The target was a DUF5640 domain-containing protein from Bacilli.

Target sequence: MSCFAFFTIFLLTACGASTQDNLQSQKWNVVATNGEAYTASFGQDTITFTFAGISMGFSYSIDGDVLTMERQDSDEGPISFNIEKNSDEYTFTAQTEDVKDQYGDLTLSEAK

Starting minibinder sequence: SRESTIEEIESTIEQIEETIRIMIELREEILAQGGDNPELMSQFWDNNFLLHKLLRRLRRALAQL

The predicted pose of the binder on its target:
């Protein structure tokens, strides 16, 4: 029956779109395993991190459970994290030791 | 001596904190003058990140004395 198929498509679409939309919906407090704290604001294609009074924009994309970002003003290679949602928080786990050493693993919670 | 080492670490921390404050003031002044040099702004980010990393290490060392 076409109603059942329509309902199934609707459910799959809603689940598949929520990570980037949810990240974009608010500002985030970020705590890193390297001991640093940030704030993050997700735009359409740019994350603005603010670290200790200085802000920097990174271009980003999300593909499945992987966030990849790059500095817009540098030839530094891509910076990649695995995304996990834990209740009202997100965990970004560094994909490489270099990223983990420089940025750490990140825990994002709602900014107030 | 241990006391002399503590004093040197504390002094170094204070100097780094002052350097960070001056750097942030300079960055804000450059931005206020219409400075949009991406390489310079990237250097402020890198230096800020590095200086805070050093502060964390010094504070950890101090806590172990």

Every structure and outcome here came from computer prediction, and none was checked at the bench.

## Mutant 1: S42T

The binder bearing S42T was predicted to engage the target less tightly than the incumbent, here the starting design. Ser42, on the binder's second helix, had hydrogen-bonded to the target's Arg71. Threonine kept a hydroxyl, yet the mutant could not be placed reliably. Perhaps the added methyl group made that bond awkward.

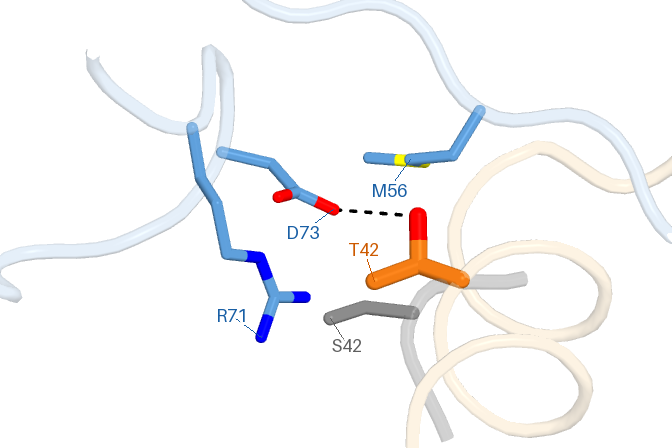
S42T is shown with the old side chain in gray, the new one in orange, and the target's Met56, Arg71 and Asp73 in blue. These views use one predicted model apiece and draw its polar contacts as dashes; the text counts only contacts that most of the models share.

## Mutant 2: F44L and R56M

The modeled interaction of the F44L and R56M mutant lost strength against the incumbent. The binder's Phe44 had only grazed the target's Ile54, while its Arg56 had lain along Asn34, Gly35 and Glu36, hydrogen-bonding to the Asn34 backbone and forming a salt bridge with Glu36. Methionine could offer neither polar interaction, but no dependable pose emerged, and the two mutations could not be judged separately.

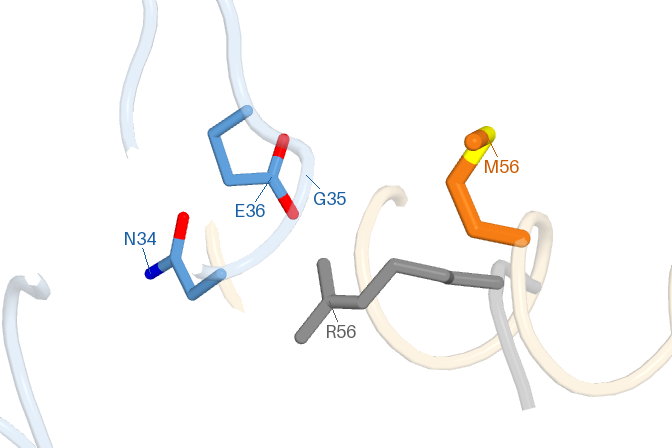
R56M is shown with the target's Asn34, Gly35 and Glu36.

## Mutant 3: I24V and K53Q

The mutant with I24V and K53Q was classified as neutral for predicted affinity, so the incumbent stayed. On the binder's first helix, Ile24 had brushed the target's Ala52 and Ile54; valine brushed only Ile54. On the second, Lys53 had skimmed the target's Glu36 and Asp101; glutamine skimmed only Glu36. Such marginal contacts apparently mattered little.

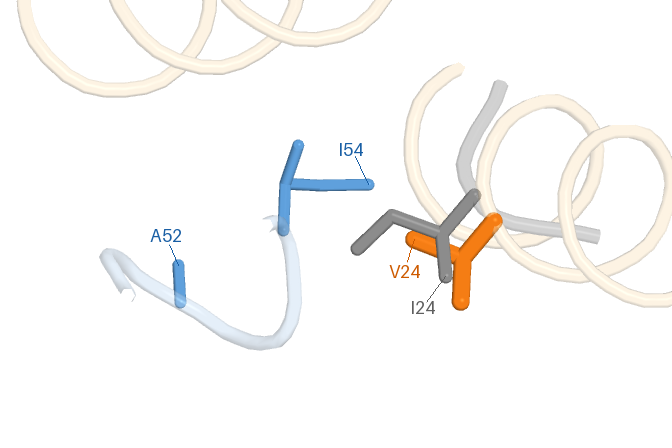
I24V is shown with the target's Ala52 and Ile54.

## Mutant 4: N48E

Set against the incumbent, the N48E mutant had inferior predicted binding. The binder's Asn48 had hydrogen-bonded to the backbone of the target's Phe51 and rested against Ile54. With glutamate, the model found no convincing arrangement. A negative charge was plausibly unwelcome beside these greasy residues.

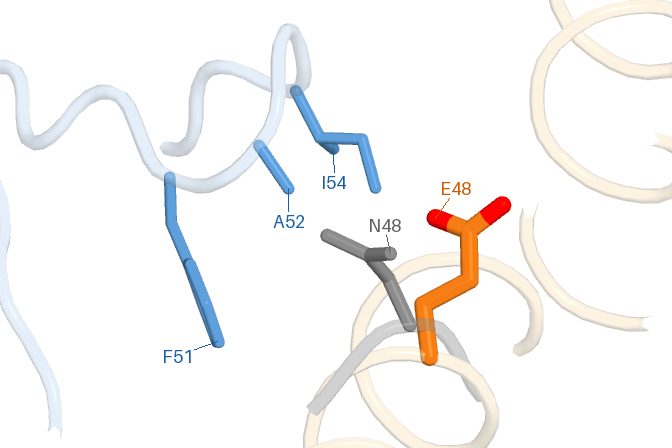
N48E is shown with the target's Phe51, Ala52 and Ile54.

## Mutant 5: F49K

For the binder carrying F49K, the predicted association was strongly favored, and this mutant became the incumbent. The binder's Phe49 had packed against the target's Tyr38, Phe51 and Gln102. Lysine instead formed a salt bridge with Glu36, hydrogen-bonded to the Gln102 backbone and lay against Tyr103. A long chain with a charged tip seemed to suit this mix of acidic and aromatic neighbors.

The pose also shifted. The binder's Arg27 gained a hydrogen bond to the target's Ala52 backbone, and its Ile30 reached Ile54. Meanwhile, the binder's Trp45 stopped packing on Ile54 and Ser55, and its Asn48 lost the bond to Phe51.

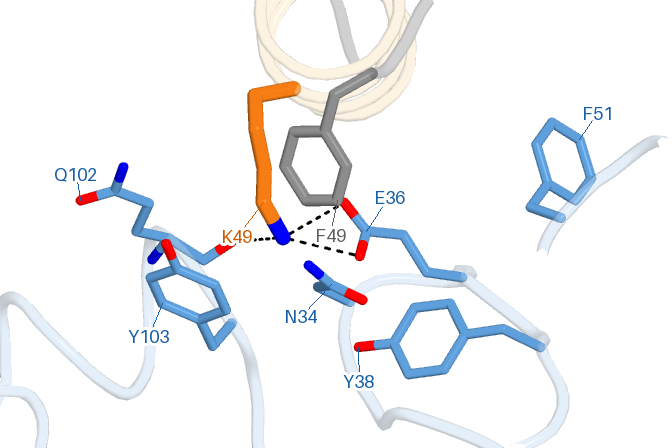
F49K is shown with the target's Asn34, Glu36, Tyr38, Phe51, Gln102 and Tyr103.

## Mutant 6: H52E

Modeled next was H52E, which appeared to impair binding severely. The binder's His52 had sat against the target's Gly35 and Glu36; glutamate lay against Phe51 and Ala52 instead. The pose moved, undoing the new contacts of the binder's Arg27 and Ile30, although its Ile24 and Trp45 gained packing. Repulsion from the target's Glu36 was a likely contributor.

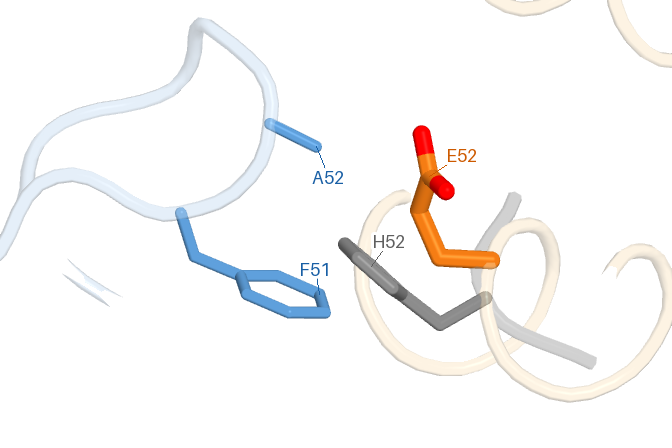
H52E is shown with the target's Phe51 and Ala52, the old binder laid onto the new pose.

## Mutant 7: K53M and R56N

The binder bearing K53M and R56N was predicted to engage the target far less tightly than the incumbent. The binder's Lys53 had just reached the target's Asp101, and its Arg56 now held that residue through a salt bridge and a backbone hydrogen bond. The mutant had no trustworthy pose. Removing both positive charges beside an acid may have been costly, though neither mutation was isolated.

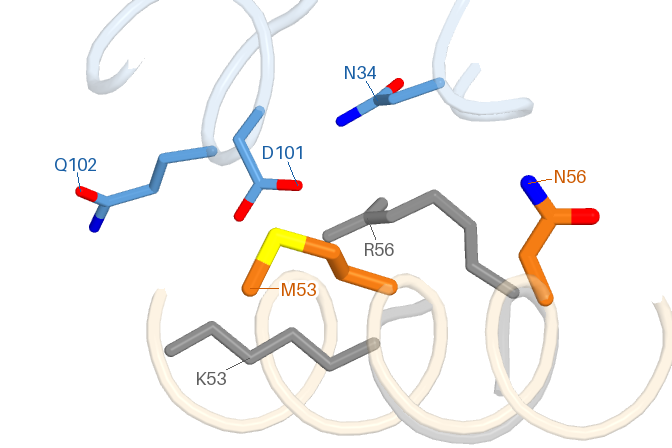
R56N and K53M are shown with the target's Asn34, Asp101 and Gln102, the mutant laid onto the earlier design's pose.

## Mutant 8: R27W

The computed interaction of the R27W mutant lost strength against the incumbent. Like the arginine on the binder's first helix, tryptophan hydrogen-bonded to the target's Ala52 backbone and touched Ile54, but it no longer packed on Ala52. The binder's Ile30 and Phe44 lost packing, while its Leu31, Trp45 and Asn48 gained contacts. The bulky ring may have unsettled its neighbors.

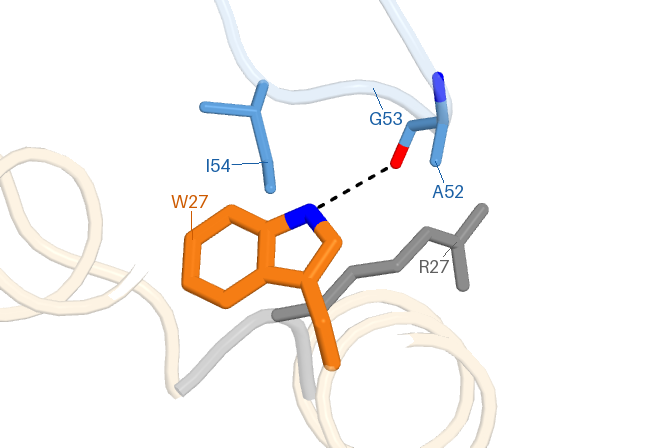
R27W is shown with the target's Ala52, Gly53 and Ile54.

## Mutant 9: K49F and R56Q

The mutant with K49F and R56Q was classified as sharply reducing predicted affinity. It gave up the binder's salt bridges from Lys49 to the target's Glu36 and from Arg56 to Asp101, and could not be positioned with confidence. That fitted the earlier gain from lysine, although glutamine might have shared responsibility.

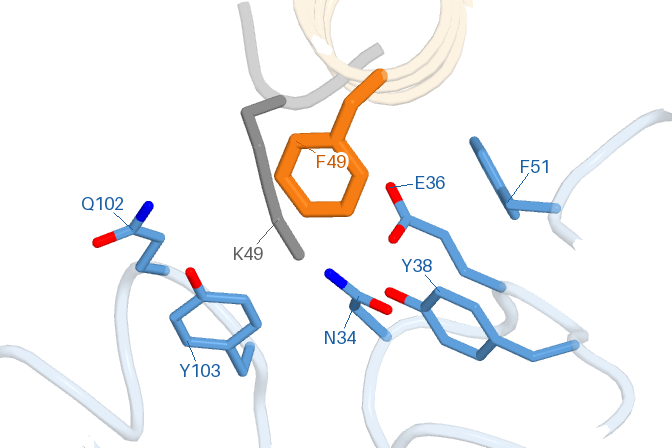
K49F is shown with the target's Asn34, Glu36, Tyr38, Phe51, Gln102 and Tyr103.

## Mutant 10: P38V

Set against the incumbent, the P38V mutant was about equal in predicted binding and was not kept. Pro38, early in the binder's second helix, had scarcely touched the target's Asp73; valine packed against it. The pose shifted, trading contacts of the binder's Arg27 and Ile30 for packing by its Ile24 and Trp45. These changes may have canceled out.

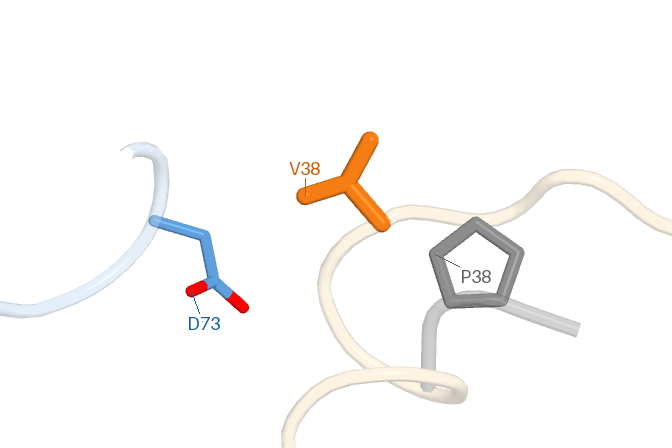
P38V is shown with the target's Asp73.

## Mutant 11: L31F and M41Q

For the binder carrying L31F and M41Q, the predicted association was favored, making it the new incumbent. The binder's Leu31 and Met41 had both leaned on the target's Ile54. Phenylalanine covered Gly53 as well, while glutamine kept the packing and added a hydrogen bond to the Ser55 backbone. The binder's Arg56 also regained its bond to the target's Asn34. Either mutation, or both, could have helped.

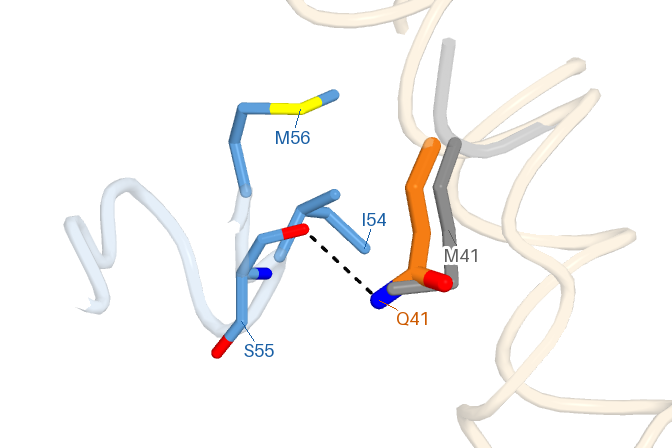
M41Q is shown with the target's Ile54, Ser55 and Met56.

## Mutant 12: F44V

In the model, F44V appeared to impair binding greatly. The binder's Phe44 now spanned the target's Phe51 and Ile54, whereas valine reached only Ile54. The binder's Ile30 and Phe31 lost their packing too, despite gains by its Ile24, Arg27 and Trp45. The large ring probably held this hydrophobic cluster together.

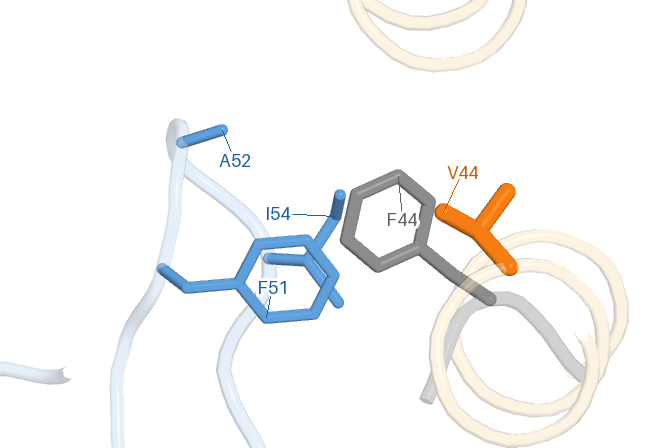
F44V is shown with the target's Phe51, Ala52 and Ile54.

## Mutant 13: F44A and W45I

The binder bearing F44A and W45I was predicted to engage the target much less tightly than the incumbent. The binder's Trp45 had nestled among the target's Tyr38, Phe49, Thr50, Phe51 and Met56 and hydrogen-bonded to the Ile54 backbone. No credible pose remained. Smaller side chains presumably could not fill this space, but since shrinking Phe44 alone had already hurt, the share due to W45I was unknown.

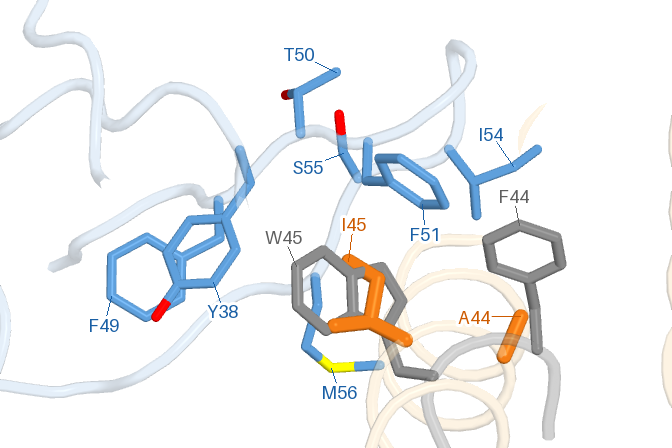
W45I and F44A are shown with the target's Tyr38, Phe49, Thr50, Phe51, Ile54, Ser55 and Met56, the mutant laid onto the earlier design's pose.

## Mutant 14: R27L and H52I

The modeled interaction of the R27L and H52I mutant lost a great deal of strength against the incumbent. Leucine still touched the target's Ile54 but lacked arginine's hydrogen bond to Ala52. Isoleucine kept histidine's contact with the target's Glu36 but not with Gly35. The binder's Gln41 also lost its bond to Ser55, while its Phe44 reached Ala52. Greasy replacements seemed ill suited to at least one of these sites.

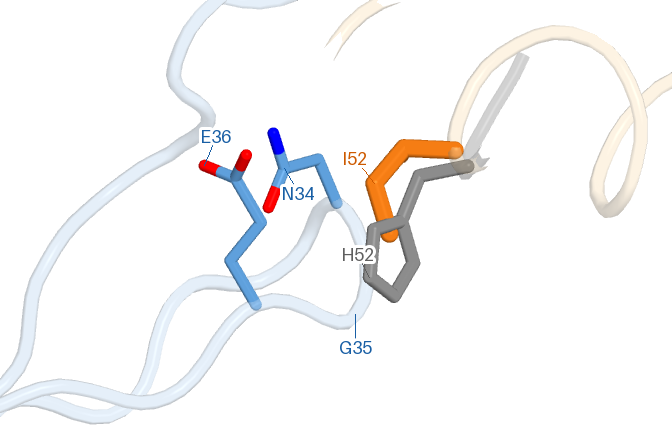
H52I is shown with the target's Asn34, Gly35 and Glu36.

## Mutant 15: P38V

P38V, now tried alongside the binder's Phe31 and Gln41, was classified as enhancing predicted affinity and joined the incumbent. Proline and valine alike only grazed the target's Asp73, and Gln41 lost its bond to the target's Ser55, so the contacts did not explain the gain. A mutation's effect could apparently depend on its background.

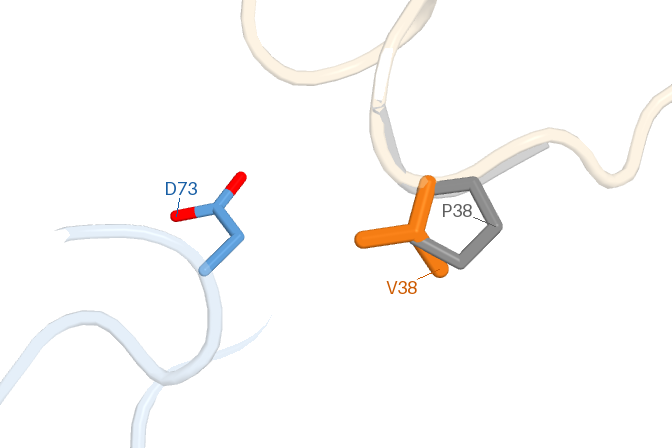
P38V is shown with the target's Asp73.

## Mutant 16: N48Y and L62A

Set against the incumbent, the N48Y and L62A mutant had superior predicted binding and replaced it. The binder's Asn48 had packed on the target's Phe51. Tyrosine did so too, while reaching Glu36 and hydrogen-bonding to the Ala37 backbone. Binder position 62 made no lasting contact as either leucine or alanine. That suggested tyrosine's longer reach as the cause, though it was not tested alone.

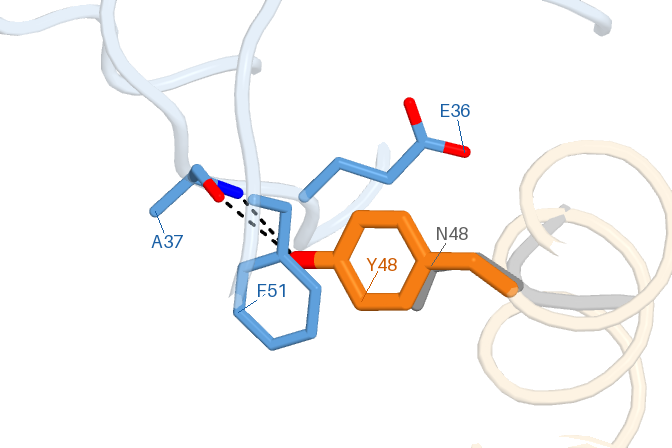
N48Y is shown with the target's Glu36, Ala37 and Phe51.

## Mutant 17: V38D and H52N

For the binder carrying V38D and H52N, the predicted association was disfavored relative to the incumbent. Aspartate, like valine, hardly touched the target's Asp73, but it brought like charges close. Asparagine kept histidine's contact with the target's Glu36 and lost Gly35. Either change might have outweighed the restored bond from the binder's Gln41 to Ser55.

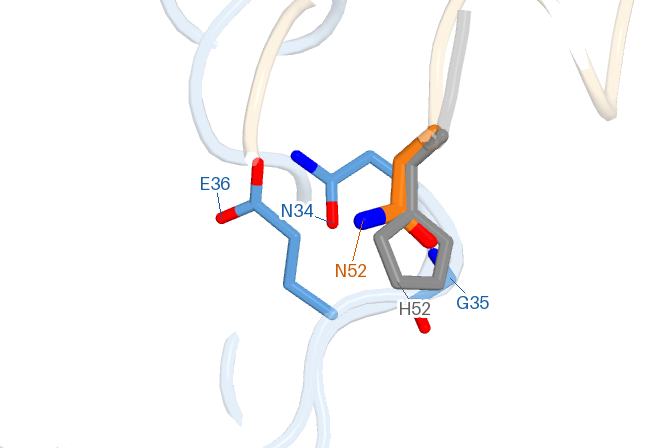
H52N is shown with the target's Asn34, Gly35 and Glu36.

## Mutant 18: R56K

Modeled here was R56K, which appeared to leave binding about unchanged, so the incumbent stayed. The binder's Arg56 had hydrogen-bonded to the target's Asn34 backbone, while lysine made no persistent contact. That bond thus seemed dispensable. Positive charge might still have mattered, as every uncharged replacement had fared poorly, though always alongside another mutation.

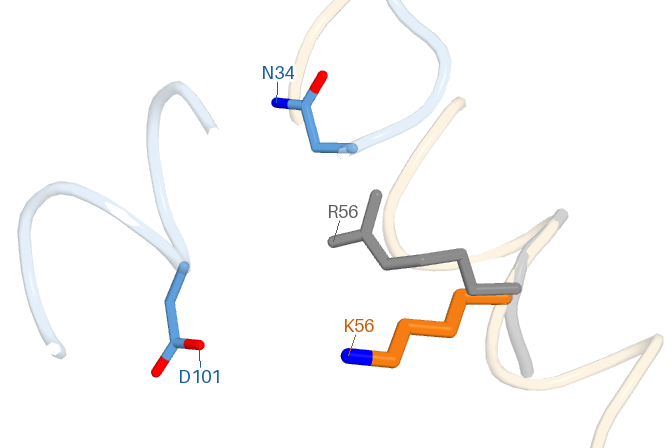
R56K is shown with the target's Asn34 and Asp101.

## What the predictions favored

The best design was mutant 16, carrying L31F, P38V, M41Q, N48Y, F49K and L62A. Its interface was modeled with confidence, and its predicted binding far exceeded that of the start.

Final sequence: SRESTIEEIESTIEQIEETIRIMIELREEIFAQGGDNVELQSQFWDNYKLLHKLLRRLRRAAAQL

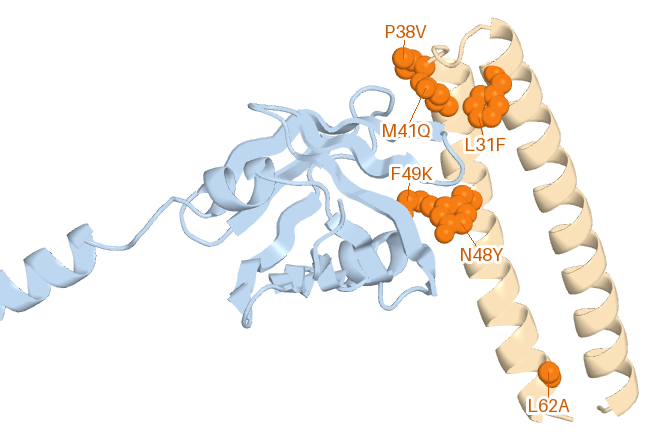
The whole final complex is shown with the target in pale blue, the binder in pale orange, and side chains that differ from the start as orange spheres.

The predictions favored large aromatic residues at the binder's center: Phe44 against the target's Phe51 and Ile54, and Trp45 across the surface from Tyr38 and Phe49 to Met56. The binder's Ile30, Phe31 and Gln41 added packing around the target's Ile54, and its Arg27 supplied a hydrogen bond to the Ala52 backbone.

Near the target's Glu36, they favored the binder's Lys49 most clearly, together with His52 and probably Tyr48, while either arginine or lysine served at binder position 56. The target's Arg71 was met by the binder's small Ser42 and acidic Asp46, the latter never varied. Valine at binder position 38 helped in the later background, for unclear reasons.

On the binder, the predictions argued against glutamate at 48 or 52, threonine at 42, tryptophan at 27 and a small side chain at 44. More tentatively, they discouraged replacing Trp45 or stripping away the positive charges that faced the target's Glu36 and Asp101.